User: The target is a VRR-NUC domain-containing protein.

Target sequence: MDYGVTSIKVIYKKSLKTLKNKSKKSFRNDLRRGYPSFKSLMERENMREKAIEKKLVQAVKAAGGIAPKFTSPGFDGMPDRIILLPGGHMGFAEVKAPGEKPRPLQLARHRILRGLGFRVYVLDDERQIGGILDEIRTT

Starting nanobody sequence: QLQLVESGGGLVQAGGSMRLSCAASGTFKIIYMGWHRQAPGKQRELVAKITGEIITYDDSVKGRFTISRDNTKNTVYLQMNSLKVEDTAVYYCAAIVVTEVATIYWGQGTQVTVSS

Modelled complex:
Amino acid sequence: MDYGVTSIKVIYKKSLKTLKNKSKKSFRNDLRRGYPSFKSLMERENMREKAIEKKLVQAVKAAGGIAPKFTSPGFDGMPDRIILLPGGHMGFAEVKAPGEKPRPLQLARHRILRGLGFRVYVLDDERQIGGILDEIRTT
Amino acid sequence: QLQLVESGGGLVQAGGSMRLSCAASGTFKIIYMGWHRQAPGKQRELVAKITGEIITYDDSVKGRFTISRDNTKNTVYLQMNSLKVEDTAVYYCAAIVVTEVATIYWGQGTQVTVSS
């Protein structure tokens, strides 16, 4: 019987908290054991990423700049946004959900961009934004 | 789609000078134009760039190379003075265009060969 409805909620809360502190791969393994749907939890992580991205765009605008989405025809895995500040200061931003790391293709693209003399930042916490903008201003 | 055409490359003796040009086709607003180079067996690297009003040079070319831009022609120039054998490379122009998104475009490259 499902005597563990309250226990399932407690386990679920602990699993979600653990997920925020662990790799995404480990989280997917936990989902297969009958917790909330994989799709539902992926959507929550996507929303967290979008929230950080929105805060980046707002902070860049408040600094007098723009942060448009970035594209590079013919190359997948390029950073999500370019940060443009007054005077032509620039950097690239890869936005991730909290604790999430870039995919291997994205890491390869970051290395190429850095070798070309560009600054590339991985942003998974809104508290990083101020420091990123300060650093870009010095370039 | 934006196209970039580099010109002005060729053979020059060490100590000599050369001017590269990069013309962007179309009417796009360009916020970044820069020169990059790739020597045989090496990775492509920054030479000089203009982002908005900011000009940046790689340390290896400071004082010898000058980047400039003619906004009326969407053209960027690289004046290269006091050339060294180490400056031998394929030189690539790059531009970033901002519309609803920011897109980077590359030219096909022009060879610069500096002989001793």
């Amino acid at each position: 019987m499902d005597y563990g409805v309250t226990s399932i909620k407690v386990i679920y809360k602990k699993s979600l908290k653990t997920l925020k502190n662990k790799s995404k791969k480990s989280f997917r393994n936990d989902l297969r054991r009958g917790y909330p749907s994989f799709k539902s939890l992926m959507e929550r992580e996507n929303m967290r990423e979008k929230a950080i991205e929105k805060k980046l765009v707002q902070a860049v605008k408040a600094a007098g700049g723009i942060a448009p989405k970035f594209t590079s025809p013919g190359f997948d895995g390029m950073p999500d946004r370019i940060i443009l500040l007054p005077g032509g200061h620039m950097g690239f931003a890869e936005v991730k959900a909290p604790g999430e790391k870039p995919r291997p293709l994205q890491l390869a693209r970051h290395r190429i961009l850095r070798g070309l003399g560009f600054r590339v930042y991985v942003l998974d916490d809104e508290r990083q934004i101020g420091g990123i903008l300060d650093e870009i201003r010095t370039t | 789609q934006l196209q970039l055409v580099e010109s002005g490359g060729g053979l020059v003796q060490a100590g000599g000078s050369m001017r590269l040009s990069c013309a962007a086709s179309g009417t796009f607003k360009i916020i970044y134009m820069g020169w990059h180079r790739q020597a045989p067996g090496k990775q492509r690297e920054l030479v000089a760039k203009i982002t908005g009003e900011i000009i940046t040079y790689d340390d290896s070319v400071k004082g010898r190379f000058t980047i400039s831009r003619d906004n009326t022609k969407n053209t960027v120039y690289l004046q290269m003075n006091s050339l060294k054998v180490e400056d031998t490379a394929v030189y690539y122009c790059a531009a970033i265009v901002v519309t609803e998104v920011a897109t980077i475009y590359w030219g096909q490259g022009t060879q610069v060969t500096v002989s001793s």

Every structure and outcome here reflects a computed view of the interface, not a laboratory measurement.

The binder's Y32, in CDR1, rests against the target's M90 and F118. With Y32H, is the predicted binding stronger or weaker?

Expert: Much weaker. The candidate has no reliably modelled binding position. Histidine is smaller and more polar than tyrosine, so it probably covers this hydrophobic patch poorly. Y32 stays.

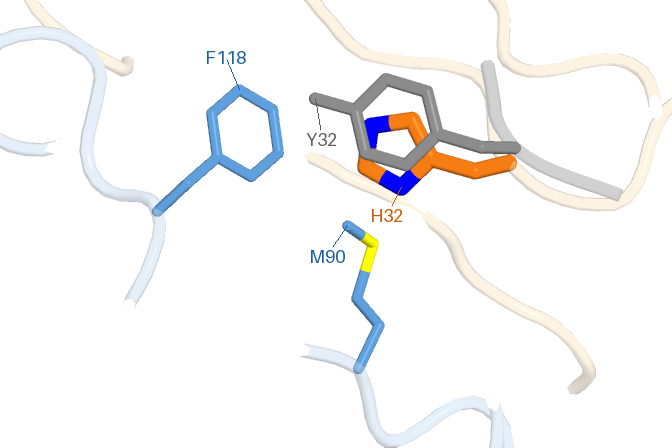
Y32H beside target M90 and F118, with the old side chain gray, the new one orange and the target's residues blue. In every panel, a dashed line is a polar contact in that particular model; the text goes by what most predictions agree on, which may be fewer bonds.

User: Binder I54, in CDR2, touches target G87, G88 and H89. What is I54R expected to do to binding?

Expert: Likely very little. Arginine keeps the contacts with target G88 and H89, loses G87 and hydrogen-bonds to the backbone of T139. The gain and loss may cancel, and I54 is retained.

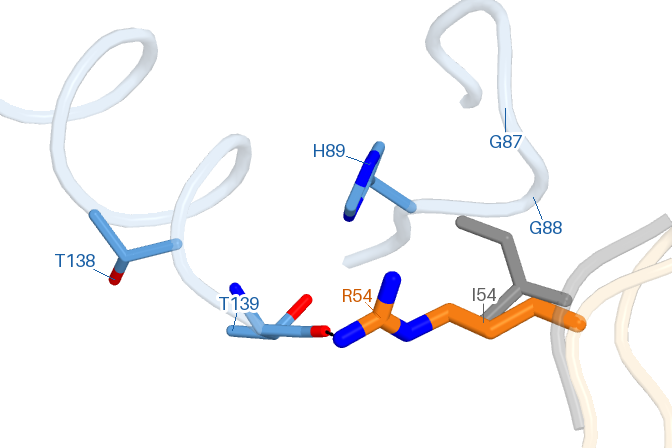
I54R with target G87, G88, H89, T138 and T139.

User: Also in CDR2, T51 lies against target G88 and M90. Is T51R predicted to improve on the best design so far?

Expert: Yes, by a wide margin. Arginine preserves those contacts and adds a hydrogen bond to target T139. Its long stem probably lets it lie along the strand while its polar tip reaches a partner too distant for threonine. T51R is carried forward.

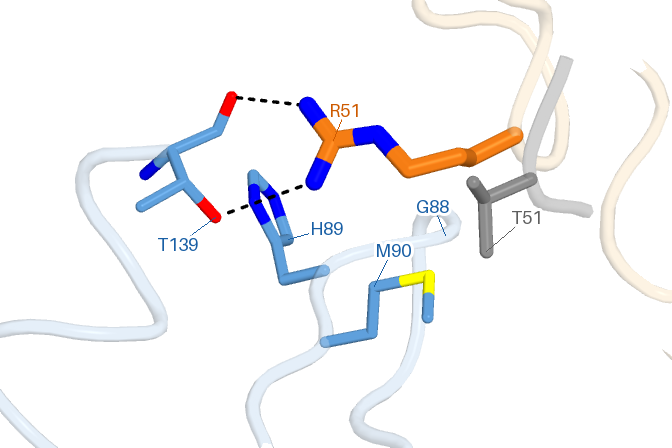
T51R with target G88, H89, M90 and T139.

User: In CDR3, A102 touches target P68 and F70, and its backbone hydrogen-bonds with K69 and T71. Would you expect A102Y to give a stronger or weaker binder?

Expert: A far weaker one, with no dependable placement on the target. The backbone pairing likely holds this side chain close to the target, leaving too little room for a ring. A102 stays.

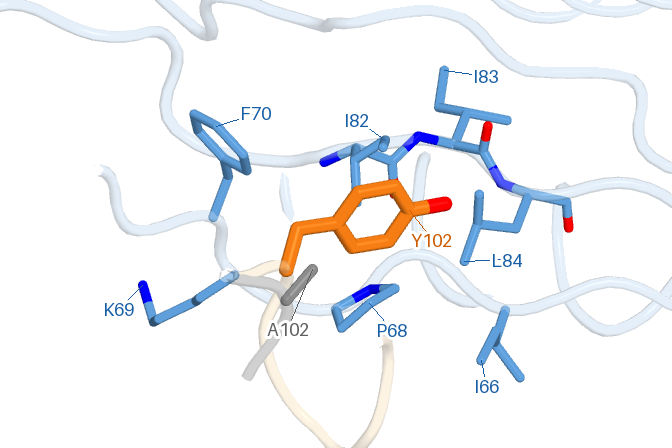
A102Y laid onto the earlier design's pose, near target P68, F70, I82 and L84.

User: Binder I31, in CDR1, contacts target L84, while binder V98, in CDR3, only grazes target I66, P68 and L84. What are I31H and V98F together predicted to do to binding?

Expert: Diminish it sharply. No convincing complex emerges, so neither is kept. Histidine may be too polar beside the leucine, or phenylalanine too bulky, but the pair does not separate these possibilities.

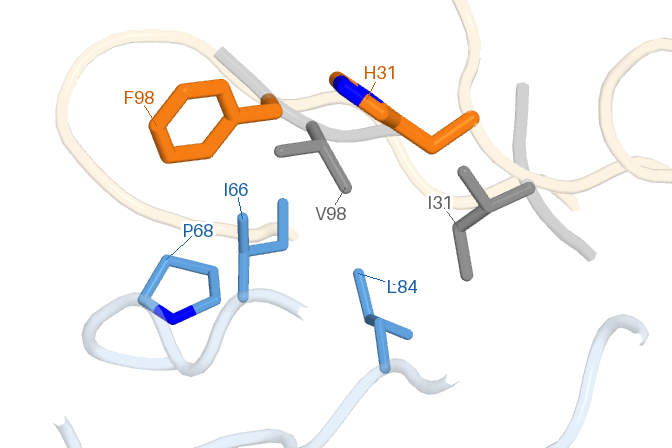
I31H and V98F with target I66, P68 and L84.

User: Back at binder A102, next to target P68 and F70, is A102M a predicted improvement?

Expert: No, a large step backward, and the binding position becomes uncertain. Methionine is flexible and hydrophobic, yet fails as tyrosine does, which suggests that space is limiting. Alanine remains.

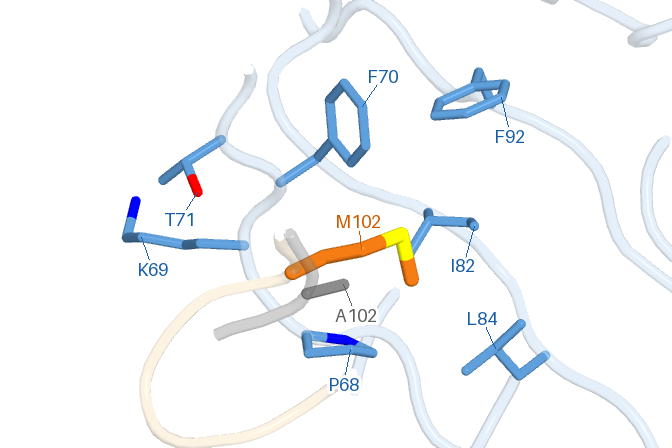
A102M superimposed on the earlier design's pose, near target P68, F70, I82 and F92.

User: Binder R51 touches target G88 and M90 and hydrogen-bonds to T139, while binder A102 pairs with the backbone of target K69 and T71. With R51Y and A102R, is modelled binding stronger or weaker?

Expert: Much weaker, with no trustworthy arrangement of the complex. Losing the arginine's hydrogen bond could hurt, as could putting a long, charged side chain in alanine's place. Neither effect is isolated, and both substitutions are dropped.

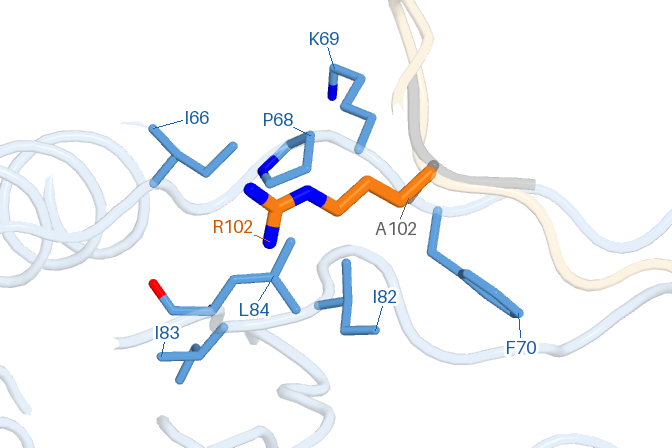
A102R laid onto the earlier design's pose, near target P68, F70, I82 and L84.

User: What is the expected effect of I54Q, at the binder position that starts out against target G87, G88 and H89?

Expert: A large loss in predicted binding. The candidate cannot be placed with confidence, so I54 stays. Since arginine is tolerated here, polarity alone is not the answer, and the contacts do not explain the difference.

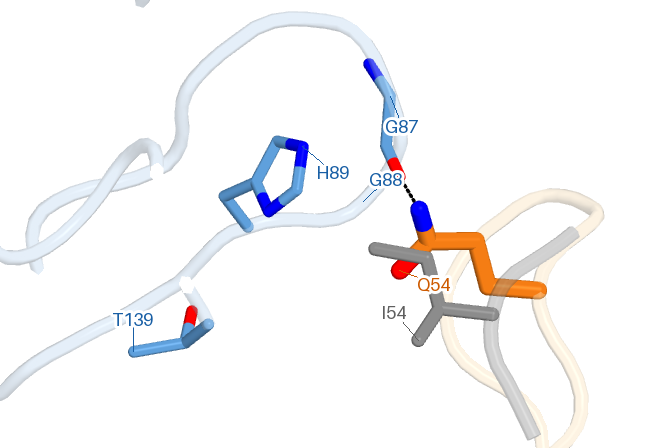
I54Q with target G87, G88, H89 and T139.

User: Binder I31 touches target L84. In CDR3, I104 touches target F70 and S72 and pairs with the backbone of T71. Is I31Y with I104M predicted to beat the best design so far?

Expert: Yes, it is an improvement. Binder Y31 spreads across target L84, G88 and M90 and hydrogen-bonds to the backbones of L85 and H89. Binder M104 keeps target F70 and the T71 pairing, trading S72 for F118. Elsewhere, binder V98 settles against target L84, while binder I96 and V101 lose target I82 and T71, respectively.

Flexible methionine may fit well between the phenylalanines, but either substitution could account for the gain. Both are carried forward.

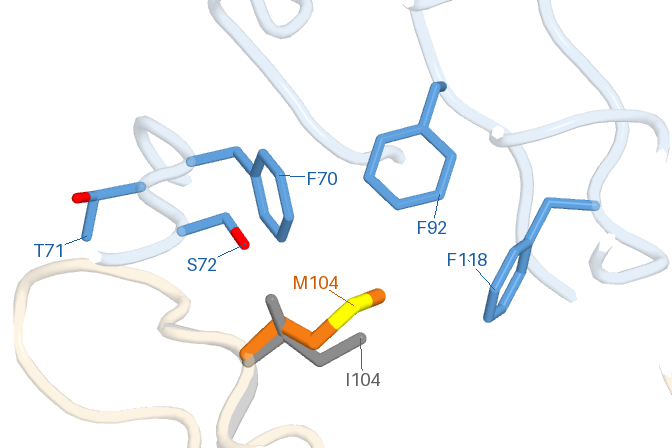
I104M with target F70, T71, S72, F92 and F118.

User: Binder A102 still pairs with target K69 and T71, and binder M104 now meets target F70 and F118. Would A102L with M104F make the predicted binding stronger or weaker?

Expert: Far weaker, and no clear binding mode is found. Leucine fits the pattern of crowding at position 102, though a rigid ring at 104 could also interfere. Neither is adopted.

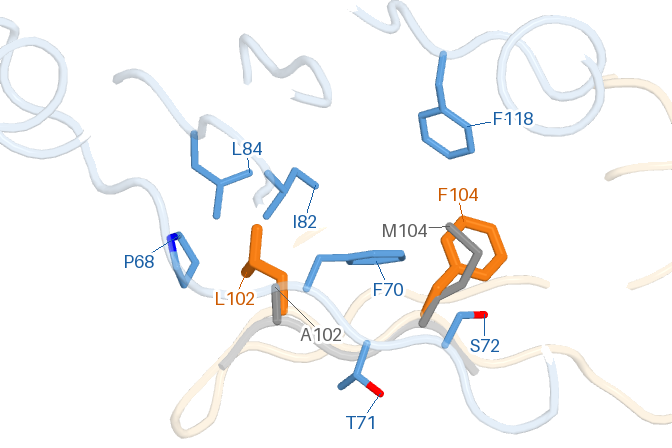
A102L and M104F overlaid on the earlier design's pose, near target P68, F70, I82 and F118.

User: What is A102S likely to do to computed binding, at that same binder position paired with target K69 and T71?

Expert: Reduce it greatly, again leaving the placement unresolved. Serine is only slightly larger than alanine, so the site seems to be both tight and nonpolar, a poor place to bury a hydroxyl. A102 is kept.

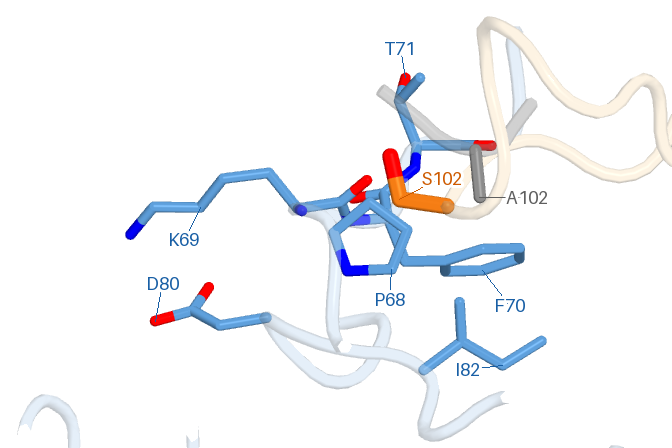
A102S laid onto the earlier design's pose, near target P68, F70, D80 and I82.

User: Binder Y31 covers target L84, G88 and M90 and hydrogen-bonds to L85 and H89, while binder Y32 touches target F118. Is Y31H with Y32F a predicted improvement?

Expert: No, a major step backward, without a reliable model of the interface. Both tyrosine hydroxyls disappear and position 31 gets a smaller, polar ring. Any of these changes might matter, so Y32F cannot be judged alone. The pair is set aside.

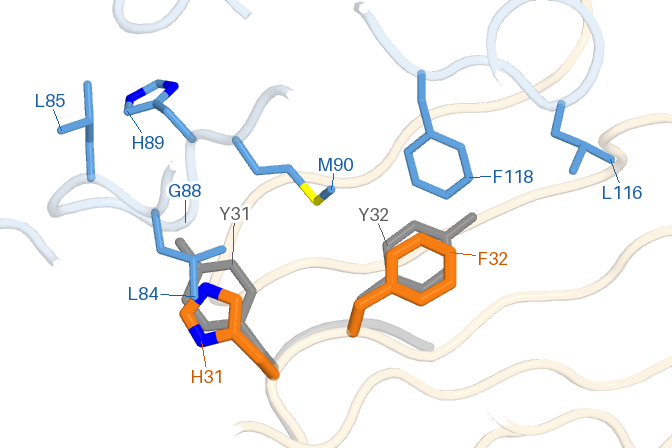
Y31H and Y32F with target L84, L85, H89, M90 and F118.

User: If Y31V replaces that same binder tyrosine lying over target L84, G88 and M90, do you expect a stronger or weaker binder?

Expert: Stronger, by prediction, and Y31V is carried forward. Valine touches only target L84, giving up the hydrogen bonds. Binder I96 regains target I82 and binder A102 regains target P68, although binder V98 loses target L84.

A compact hydrophobic residue may let CDR3 seat better. The result also hints that I104M drove the earlier paired gain, without proving it.

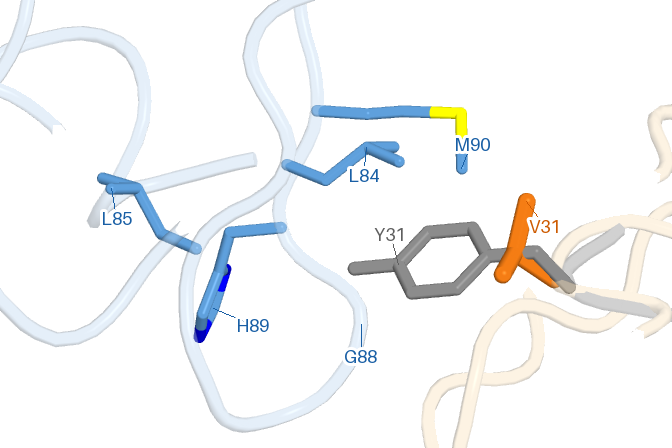
Y31V with target L84, L85, G88, H89 and M90.

User: Binder R51 contacts target G88, M90 and T139, and binder I54 lies on target G88 and H89. What are R51Y and I54Q together expected to do to binding?

Expert: Weaken it greatly, despite plausible contacts. Binder Y51 touches target L84, G88, H89 and M90 and hydrogen-bonds to the L85 backbone. Binder Q54 keeps target G88 and bonds to the T139 backbone. Binder L46 gains target L116, but binder V31 loses target L84.

Tyrosine may displace the valine, and the arginine's bond is gone. However, I54Q already fares badly alone, so the cause is unclear. Neither is kept.

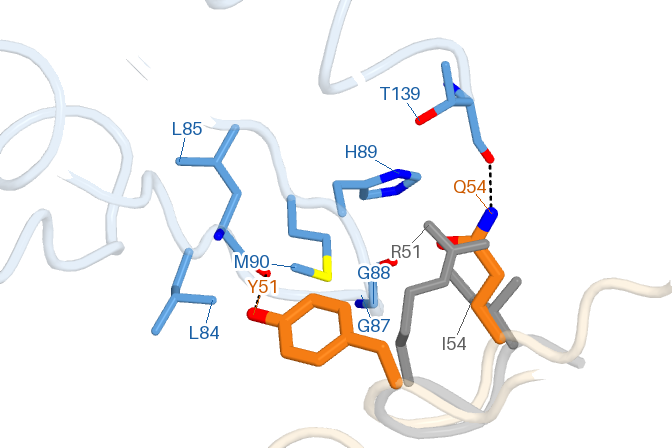
R51Y and I54Q with target L84, L85, G88, H89, M90 and T139.

User: Binder R51 retains those contacts, and V101, in CDR3, touches target K69. Is R51I with V101I predicted to improve on the best design so far?

Expert: No, it falls far behind, and both are dropped. Binder I51 still meets target G88 and M90 but cannot hydrogen-bond to T139, while binder I101 keeps target K69. CDR3 gains contacts along target F70, T71 and S72, whereas binder L46, I54 and I96 lose target G117, H89 and F118, respectively. Losing arginine is a plausible cause, though V101I may contribute.

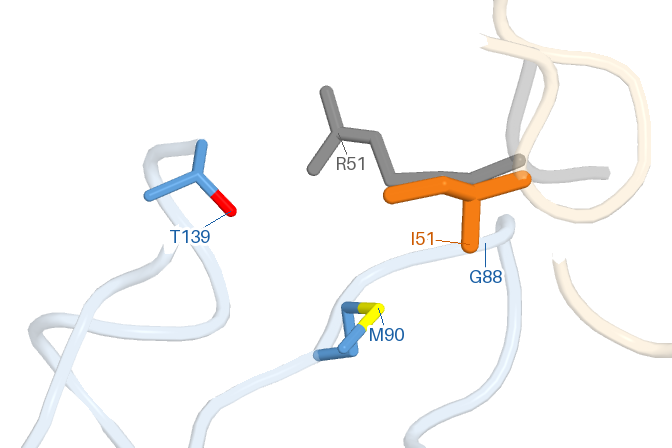
R51I with target G88, M90 and T139.

User: Which design ranks highest overall?

Expert: The one carrying I31V, T51R and I104M, which is predicted to bind far better than the start and has a confidently modelled interface.

Its sequence: QLQLVESGGGLVQAGGSMRLSCAASGTFKIVYMGWHRQAPGKQRELVAKIRGEIITYDDSVKGRFTISRDNTKNTVYLQMNSLKVEDTAVYYCAAIVVTEVATMYWGQGTQVTVSS

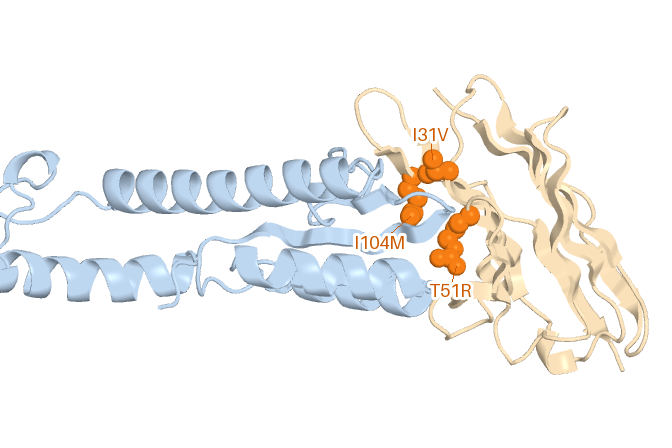
The whole final complex, with the target pale blue, the binder pale orange and the side chains that differ from the start as orange spheres.

User: What does this target want from a binder?

Expert: The predictions favor a CDR3 whose backbone pairs with target K69 and T71 through binder positions 102 and 104, numbered sequentially along the chain rather than by an antibody scheme. They prefer alanine at 102, where even serine fares badly. Methionine at 104 reaches target F70 and F118, though its benefit is never isolated.

In CDR2, they favor arginine at 51, lying on target G88 and M90 and bonding to T139, and isoleucine at 54, where arginine is comparable in the starting design. In CDR1, they favor compact valine at 31 against target L84 and tyrosine at 32 over target M90 and F118. Binder framework residues H36, R44 and W106 surround target L116, but their preferences are untested.

The predictions argue against larger or polar residues at binder position 102, histidine at 32 and glutamine at 54. Histidine at 31 and replacements for R51 also look unfavorable, though they appear only in paired substitutions. Added contacts alone do not ensure better predicted binding: a smaller side chain can do better, perhaps by letting its neighbors fit.